# Editing a nanobody against a flavin reductase-like domain protein

The starting design is a 121-residue nanobody (VHH) that sits across a short helix and a neighbouring strand of its target, a flavin reductase-like domain-containing protein. Every structure and every effect on binding here is computed, not measured.

Target sequence: MAQEPFTEVLRKFPLTVSVVTVGRGGVENALTVSWASPVSFEPPQMMIAVDRLHYSADFLPSTKNFCLNVLREGQERLAGQFAQQSMAHEDKRRTIPTRESDTGAVILTDALAYFDCEITAIHEVGDHLMVVGKVVDAGVLGDGEPLPTHGGLRYQKTAPSL

Starting design: QVQLQESGGGLVQAGGSLRLSCAASRSIDSINVMNWYRQPPGMQRELVATINRFGIILYADSVKGRFTISRDRARNTVYLQMNSLKPEDTGVYYCNALVLEGGYIDLDGYWGQGTQVTVSS

The two are predicted to dock like this:
């Protein structure tokens, strides 16, 4: 009997798509993630898992914050803009409406919801950093359903295919 | 463990330039990110510029276009070139290093002693 590849089993794990914004200055330092989760109610805390090789990962310890912007169905193009590990995002970010939170976080105003987080811990977990943040503000920004991903996998913009 | 030593501060007229240096006691390729912070008189310390181990750079909005962070791998040194200085740039400038050690990143990291920059009108 053939052993199931880890990635095939992961497709059964449902996830939604978010854009993490880091620091200030609009969306110049942002990445699309699907590996995010609540991890505490008291105090409220969220985590994200970020590829160690993503250029934005090394800035999280300096900025000490992240904002998790939950995307809604219909925002696939926005998710695709920040899914790559490239600096080429700069031209596209200028068309995205944002506002600044009280902590200086960049909130994507067209998203479904946001969690504004102060980072309390960063751990190396294999090829990713697990970044834990205490929620200091959160809100619902719009109507609709969360943008789904192909369950369990890190978000990558791909054509539906075989 | 990282020791950091800043130099290059001083008194300068508005519109002038200074170059700050931060020498690190170990290879800067092994340091995840190097930061410059500043503390204006009577204010809290604020991030000015950052450079990560891949050479990717971020600046605070207040210094974009005027300040340039760079590094010299051979000398294990990070620089901050400060042009078009304003009185508002006055403060103590600190070098900071954040390092992945023991499976985590200490969010406070390693700090130098600071170097005073004073910009007169």
């Amino acid at each position: 009997m053939a052993q199931e590849p880890f990635t095939e089993v992961l497709r059964k794990f449902p996830l939604t798509v978010s854009v993490v914004t880091v620091g200030r200055g609009g969306v110049e330092n942002a990445l699309t993630v699907s590996w995010a989760s609540p991890v505490s109610f008291e105090p409220p805390q969220m985590m994200i898992a970020v590829d160690r090789l993503h250029y934005s990962a090394d800035f999280l310890p300096s900025t000490k914050n992240f904002c998790l912007n939950v995307l809604r169905e219909g925002q696939e193009r926005l998710a695709g803009q920040f899914a790559q590990q490239s600096m080429a995002h700069e031209d596209k970010r200028r068309t995205i409406p944002t506002r600044e939170s009280d902590t200086g976080a960049v909130i994507l105003t067209d998203a479904l919801a946001y969690f504004d987080c102060e980072i309390t811990a960063i751990h190396e977990v294999g090829d990713h950093l697990m970044v834990v943040g205490k929620v200091v503000d959160a809100g619902v920004l719009g109507d609709g359903e969360p943008l789904p991903t192909h369950g369990g996998l890190r978000y990558q913009k791909t054509a539906p295919s075989l | 463990q990282v020791q950091l030593q800043e130099s290059g501060g001083g008194l300068v007229q508005a519109g002038g330039s200074l170059r700050l240096s931060c020498a690190a006691s170990r290879s800067i390729d092994s340091i995840n990110v190097m930061n410059w912070y500043r503390q204006p008189p009577g204010m809290q310390r604020e991030l000015v510029a950052t450079i990560n181990r891949f050479g990717i750079i971020l600046y605070a909005d207040s210094v974009k276009g005027r300040f340039t962070i760079s590094r010299d791998r051979a000398r294990n040194t990070v620089y901050l070139q400060m042009n078009s200085l304003k009185p508002e740039d006055t403060g103590v400038y600190y070098c900071n290093a954040l390092v992945l050690e023991g499976g985590y990143i200490d969010l406070d990291g390693y700090w130098g002693q600071g170097t005073q920059v004073t910009v007169s009108s």

Numbering is sequential along each chain and follows no antibody scheme. CDR1 and CDR2 cover the helix: binder N35 hydrogen-bonds to target S62, binder R53 forms a salt bridge with target D58, and binder T50, N52, I56 and L58 gather around target F59. CDR3 follows the strand, where binder G103 and I105 make backbone-to-backbone hydrogen bonds with target E124 and I122, respectively. Binder L98, I105 and L107 rest against target P61.

## Round 1: F54M

If F54M is introduced into CDR2, binding is predicted to weaken. Binder F54 lies against target L53, and a flexible methionine may replace that ring poorly. The variant cannot be placed reliably, so this is only an inference. F54 stays.

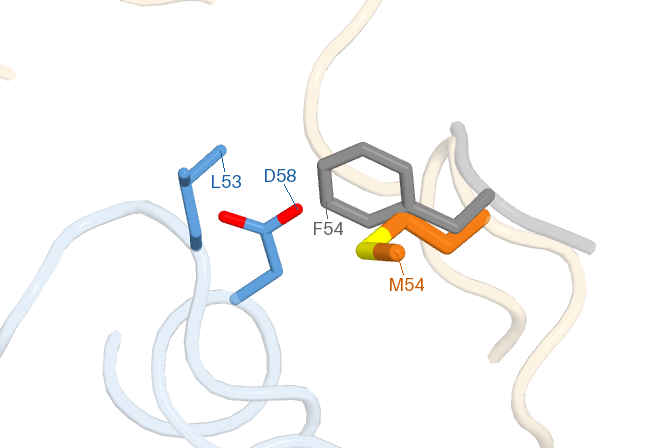
F54M beside target L53 and D58, with the old side chain gray, the new one orange and target residues blue. These views use one predicted model apiece and draw its polar contacts as dashes; a bond that most other predictions lack is treated as absent in the text.

## Round 2: I56D

The I56D variant is a keeper, predicted to bind better. In CDR2, I56 touches target Y55, F59 and M87, whereas aspartate keeps only F59. Elsewhere, binder Y37 gains a hydrogen bond to the backbone of target S62, and binder L47 settles against the same serine. The benefit may come from these framework contacts more than from the aspartate itself. This becomes the best design so far.

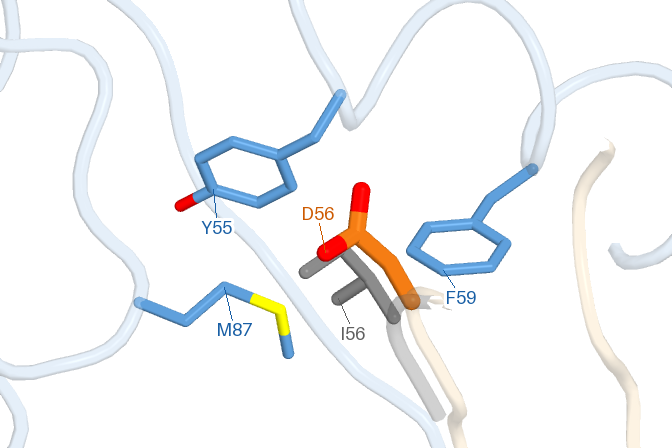
I56D with target Y55, F59 and M87.

## Round 3: L58M

The L58M variant is expected to bind about as strongly as the best design so far. Methionine keeps this CDR2 position's contact with target F59 and reaches T63, but binder Y37 loses its bond to target S62. The changes may cancel, and the edit is not kept.

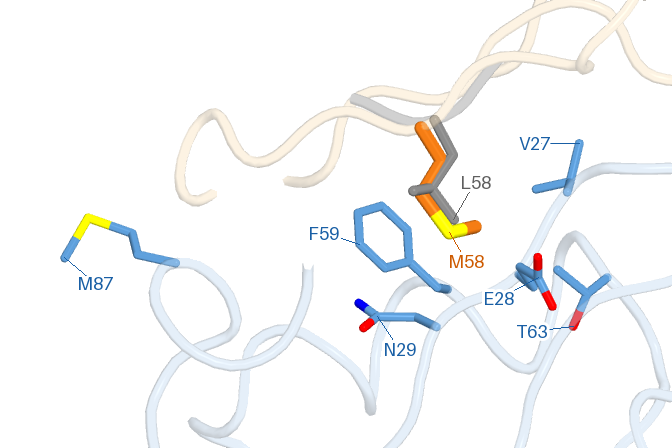
L58M among target V27, E28, N29, F59, T63 and M87.

## Round 4: G103R

G103R leaves the nanobody a weaker predicted binder. The CDR3 glycine's backbone bond with target E124 gives way to a backbone hydrogen bond to H123. Binder Y37 loses a hydrogen bond to target K64 and binder L107 leaves target I119, although binder F54 gains contact with target L53. Arginine appears to disturb how the loop lies along the strand, and it is discarded.

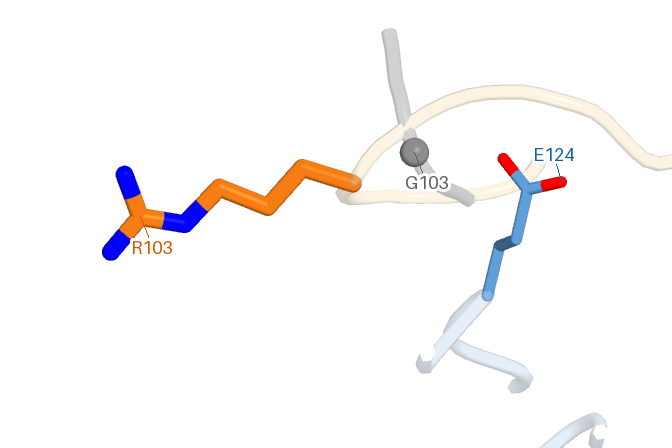
G103R next to target E124.

## Round 5: L107V

As for L107V, the modelled binding is far looser. In CDR3, L107 touches target P61, I119, T120 and I122 and makes a backbone hydrogen bond to K64. The variant has no dependable pose, but the shorter valine plausibly fails to span the gap between helix and strand. L107 stays.

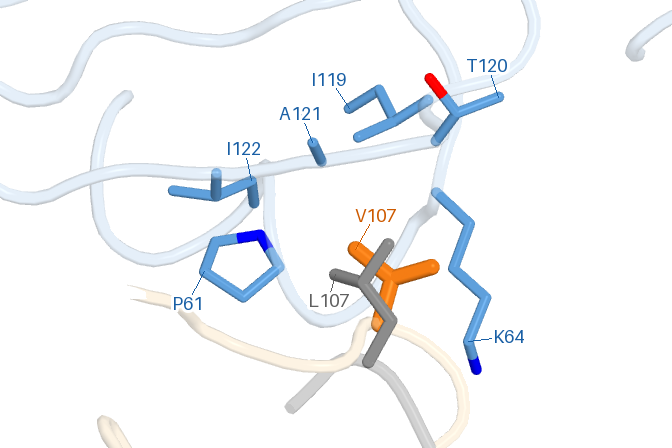
L107V with target P61, K64, I119, T120, A121 and I122.

## Round 6: N32I

If N32I is introduced into CDR1, predicted binding weakens. Binder N32 only grazes target D58, while isoleucine presses against it. Binder N52 also gains a hydrogen bond to target D58 and loses contact with F59. A nonpolar group beside a carboxylate may be a poor trade despite the closer fit. N32 stays.

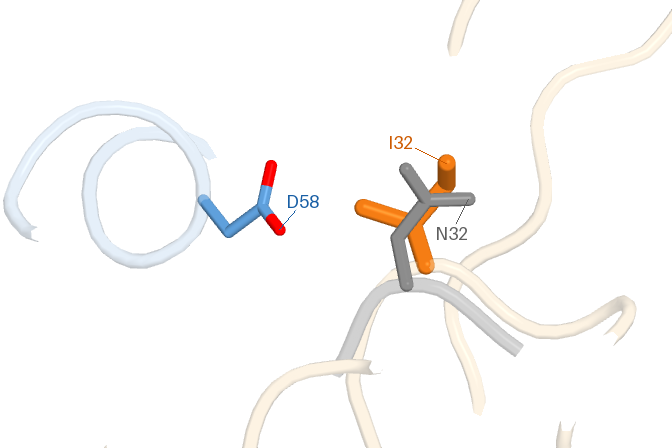
N32I beside target D58.

## Round 7: G103T

The G103T variant is one to drop, predicted to bind worse. The backbone bond with target E124 survives, while binder N52 loses contact with target F59. The local contacts do not explain the result, though a branched side chain may strain a loop shape that suits glycine.

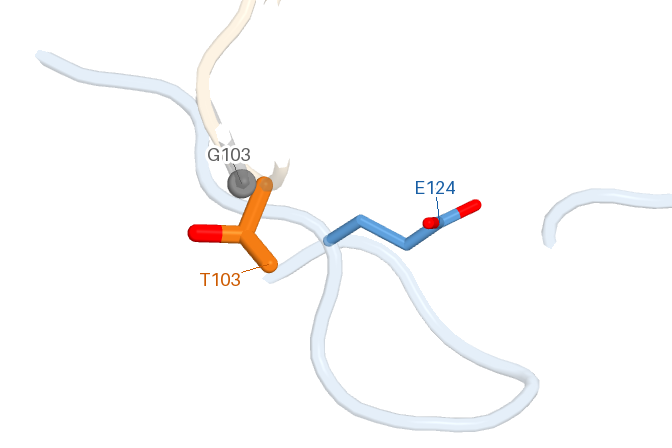
G103T next to target E124.

## Round 8: N35T

The N35T variant is expected to bind far less strongly. In CDR1, N35 hydrogen-bonds to target S62. Threonine is also polar but shorter, and may not reach; the variant's placement is too uncertain to confirm this. N35 stays.

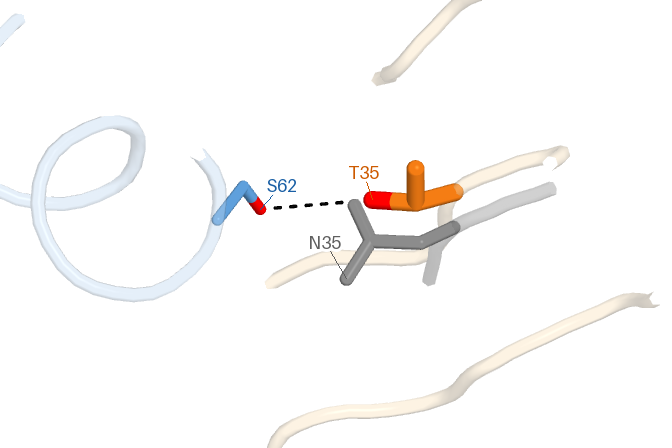
N35T beside target S62.

## Round 9: R53K/L107A

R53K/L107A leaves the nanobody a far weaker predicted binder. The edits alter both the CDR2 salt bridge partner of target D58 and the CDR3 leucine lying between target P61 and the strand. No trustworthy pose emerges. Round 5 makes the shortening at 107 a reasonable suspect, but the two effects cannot be separated. Neither edit is kept.

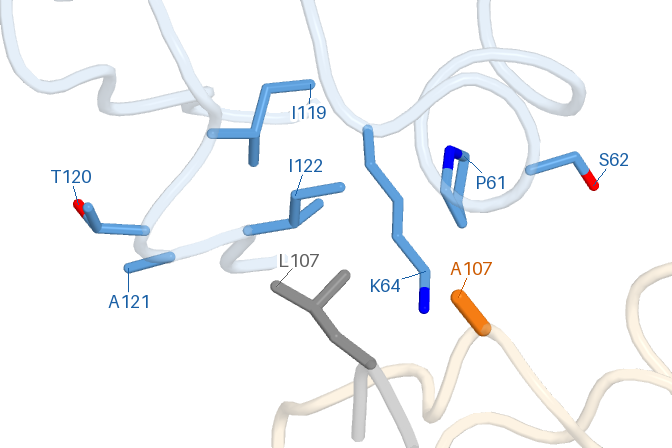
L107A with target P61, S62, K64, I119, T120, A121 and I122.

## Round 10: I105Y

As for I105Y, the modelled binding is far tighter. Tyrosine keeps this CDR3 position's contacts with target P61 and I122, including the backbone bond to I122. Around target D58, binder V33 gains a contact and N52 a hydrogen bond, while R53 loses its salt bridge. Binder N52 also leaves target F59.

The broad ring may cover the proline and isoleucine more fully, although the contacts alone do not account for so large a gain. I56D/I105Y becomes the best design so far.

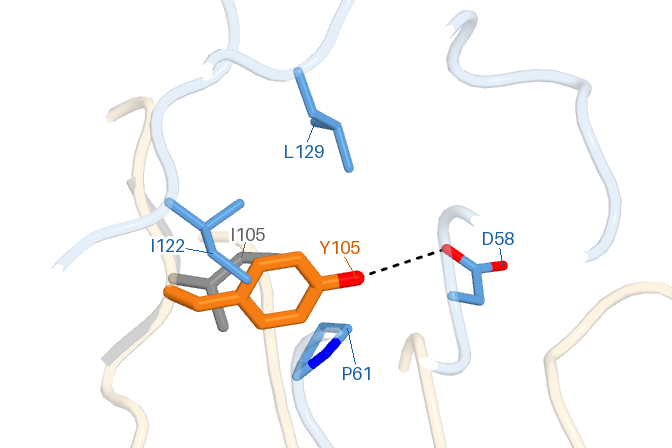
I105Y with target D58, P61, I122 and L129.

## Round 11: G103S

If G103S is introduced, binding is predicted to weaken. The backbone bond with target E124 holds and binder Y105 gains target L129, but binder L107 loses target I119 and T120. Arginine, threonine and now the small serine all fall short, suggesting that the loop benefits from glycine's backbone freedom. G103 stays.

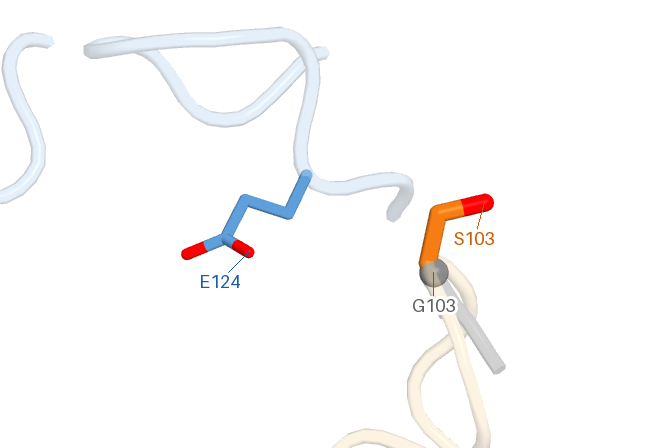
G103S next to target E124.

## Round 12: F54Y/L58G

The F54Y/L58G variant is one to drop, with worse predicted binding. Both edits lie in CDR2. At binder position 54, either ring only brushes target D58, while glycine at binder position 58 gives up most of leucine's contact with target F59. Neither edit is tested alone, so the loss belongs to the pair.

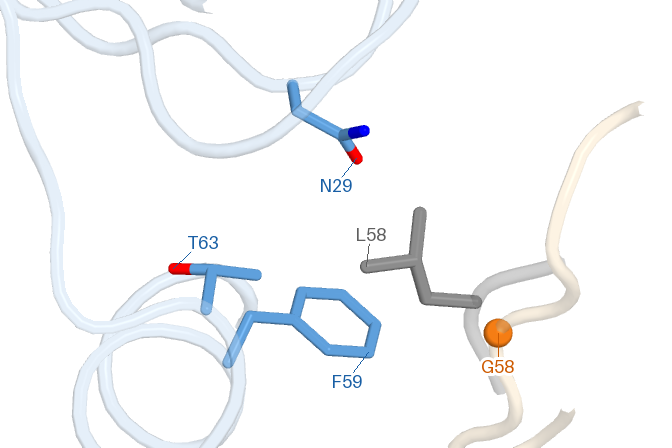
L58G with target N29, F59 and T63.

## Round 13: L58G/L98H

The L58G/L98H variant is expected to bind more strongly. Binder position 58 gives up target F59 and has no lasting contact. In CDR3, H98 keeps leucine's contacts with target P61 and S62 and adds a hydrogen bond to the P61 backbone, which a leucine side chain cannot make. Binder N32 gains a hydrogen bond to target D58, and binder V33 and N52 meet target F59, while binder L47 leaves target S62.

The histidine's bond is an appealing explanation, but neither edit is isolated. Both join I56D/I105Y in the best design so far.

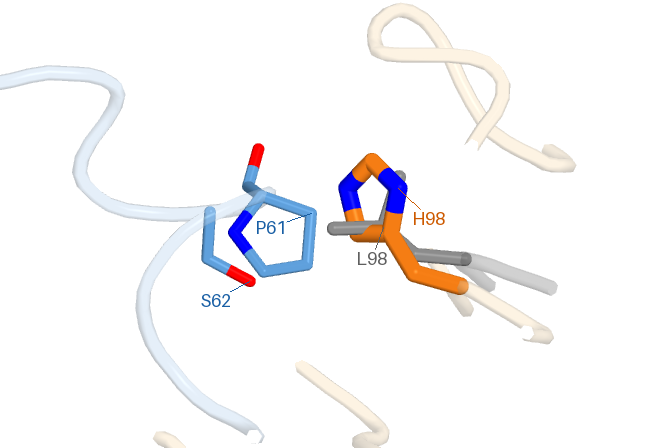
L98H beside target P61 and S62.

## Round 14: N52D

N52D leaves the nanobody a far weaker binder in the prediction. In CDR2, N52 hydrogen-bonds to target D58 and lies against D58 and F59. Aspartate has nearly the same shape, but removes the side-chain donor and brings a negative charge to a carboxylate. Repulsion is a likely cause, though there is no reliable pose to inspect. N52 stays.

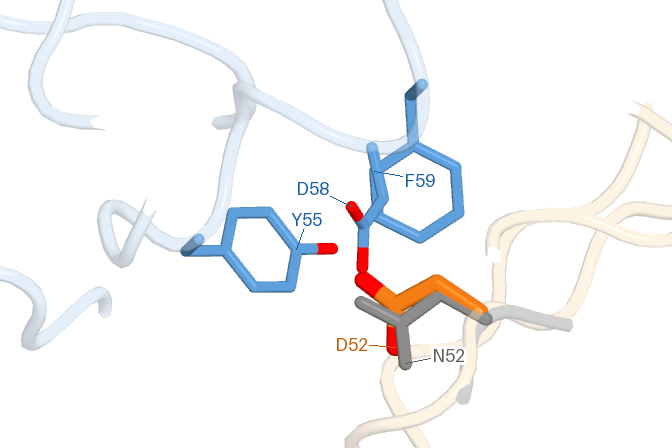
N52D laid onto the earlier design's pose, with target Y55, D58 and F59.

## Round 15: L100I

As for L100I, the computed binding is far looser. In CDR3, L100 rests on target E124 and L129, whereas isoleucine only skims E124. Binder H98 loses its bond to target P61 and its contact with S62, although binder R53 gains a hydrogen bond to the backbone of target R52. Branching closer to the backbone may spoil the fit and shift nearby residues. L100 stays.

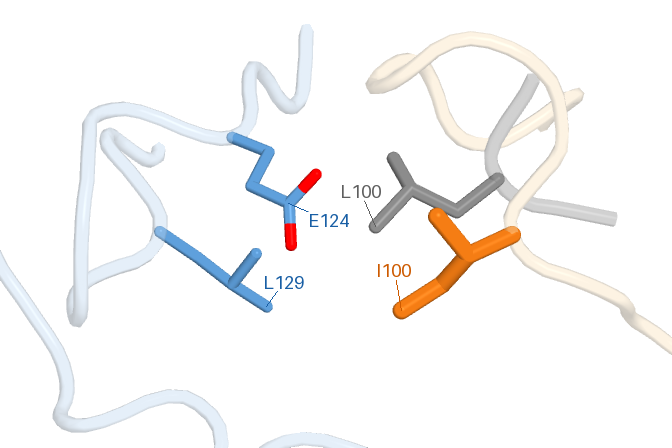
L100I with target E124 and L129.

## Round 16: R53Y

If R53Y is introduced into CDR2, predicted binding weakens greatly. In the best design so far, binder R53 lies against target D58 and again forms a salt bridge with it. The variant sits in a different pose, with its tyrosine just brushing target T158. Losing the charge pair may help unseat the nanobody. R53 stays.

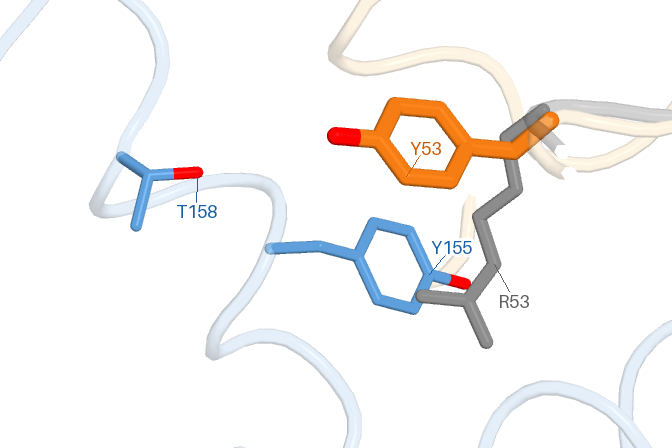
R53Y with the old binder laid onto the new pose, beside target Y155 and T158.

## Final design: I56D/L58G/L98H/Y105 from I105Y

The overall best design carries I56D/L58G/L98H/I105Y. It is predicted to bind far better than the start, and its interface is modelled with confidence.

Final sequence: QVQLQESGGGLVQAGGSLRLSCAASRSIDSINVMNWYRQPPGMQRELVATINRFGDIGYADSVKGRFTISRDRARNTVYLQMNSLKPEDTGVYYCNAHVLEGGYYDLDGYWGQGTQVTVSS

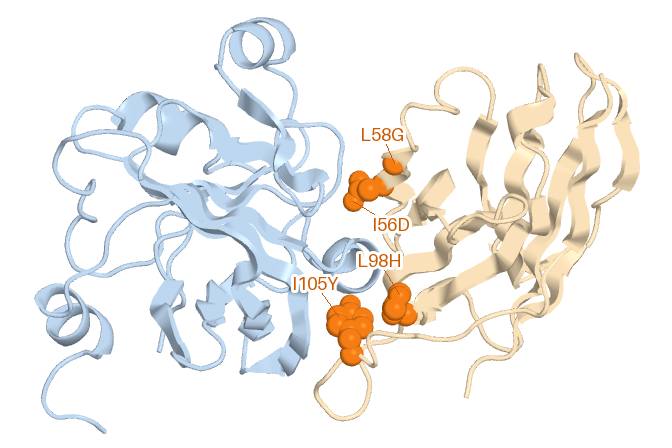
The whole final complex, with the target pale blue, the binder pale orange and the side chains that differ from the start as orange spheres.

## What this target wants from a binder

At the target helix, the predictions favor hydrogen-bond donors and a positive charge around D58, supplied by binder N32, N52 and R53, and an asparagine at binder position 35 to reach target S62. Binder V33, T50, N52 and D56 cover target F59. Aspartate is preferred to isoleucine at binder position 56, and glycine at 58 is favored only in the pairing with H98.

Along target P61 and the strand, they favor a closely fitted CDR3: an aromatic Y105, leucines at 100 and 107, and glycine at 103, with backbone bonds to target I122 and E124. Binder H98 offers both a contact surface and a hydrogen bond at target P61.

On the binder, the predictions argue against shortening 35 or 107, adding a side chain at 103, or placing isoleucine at 32 or 100, aspartate at 52, tyrosine at 53 or methionine at 54. Even conservative-looking edits such as L100I, L107V and N52D carry large predicted costs.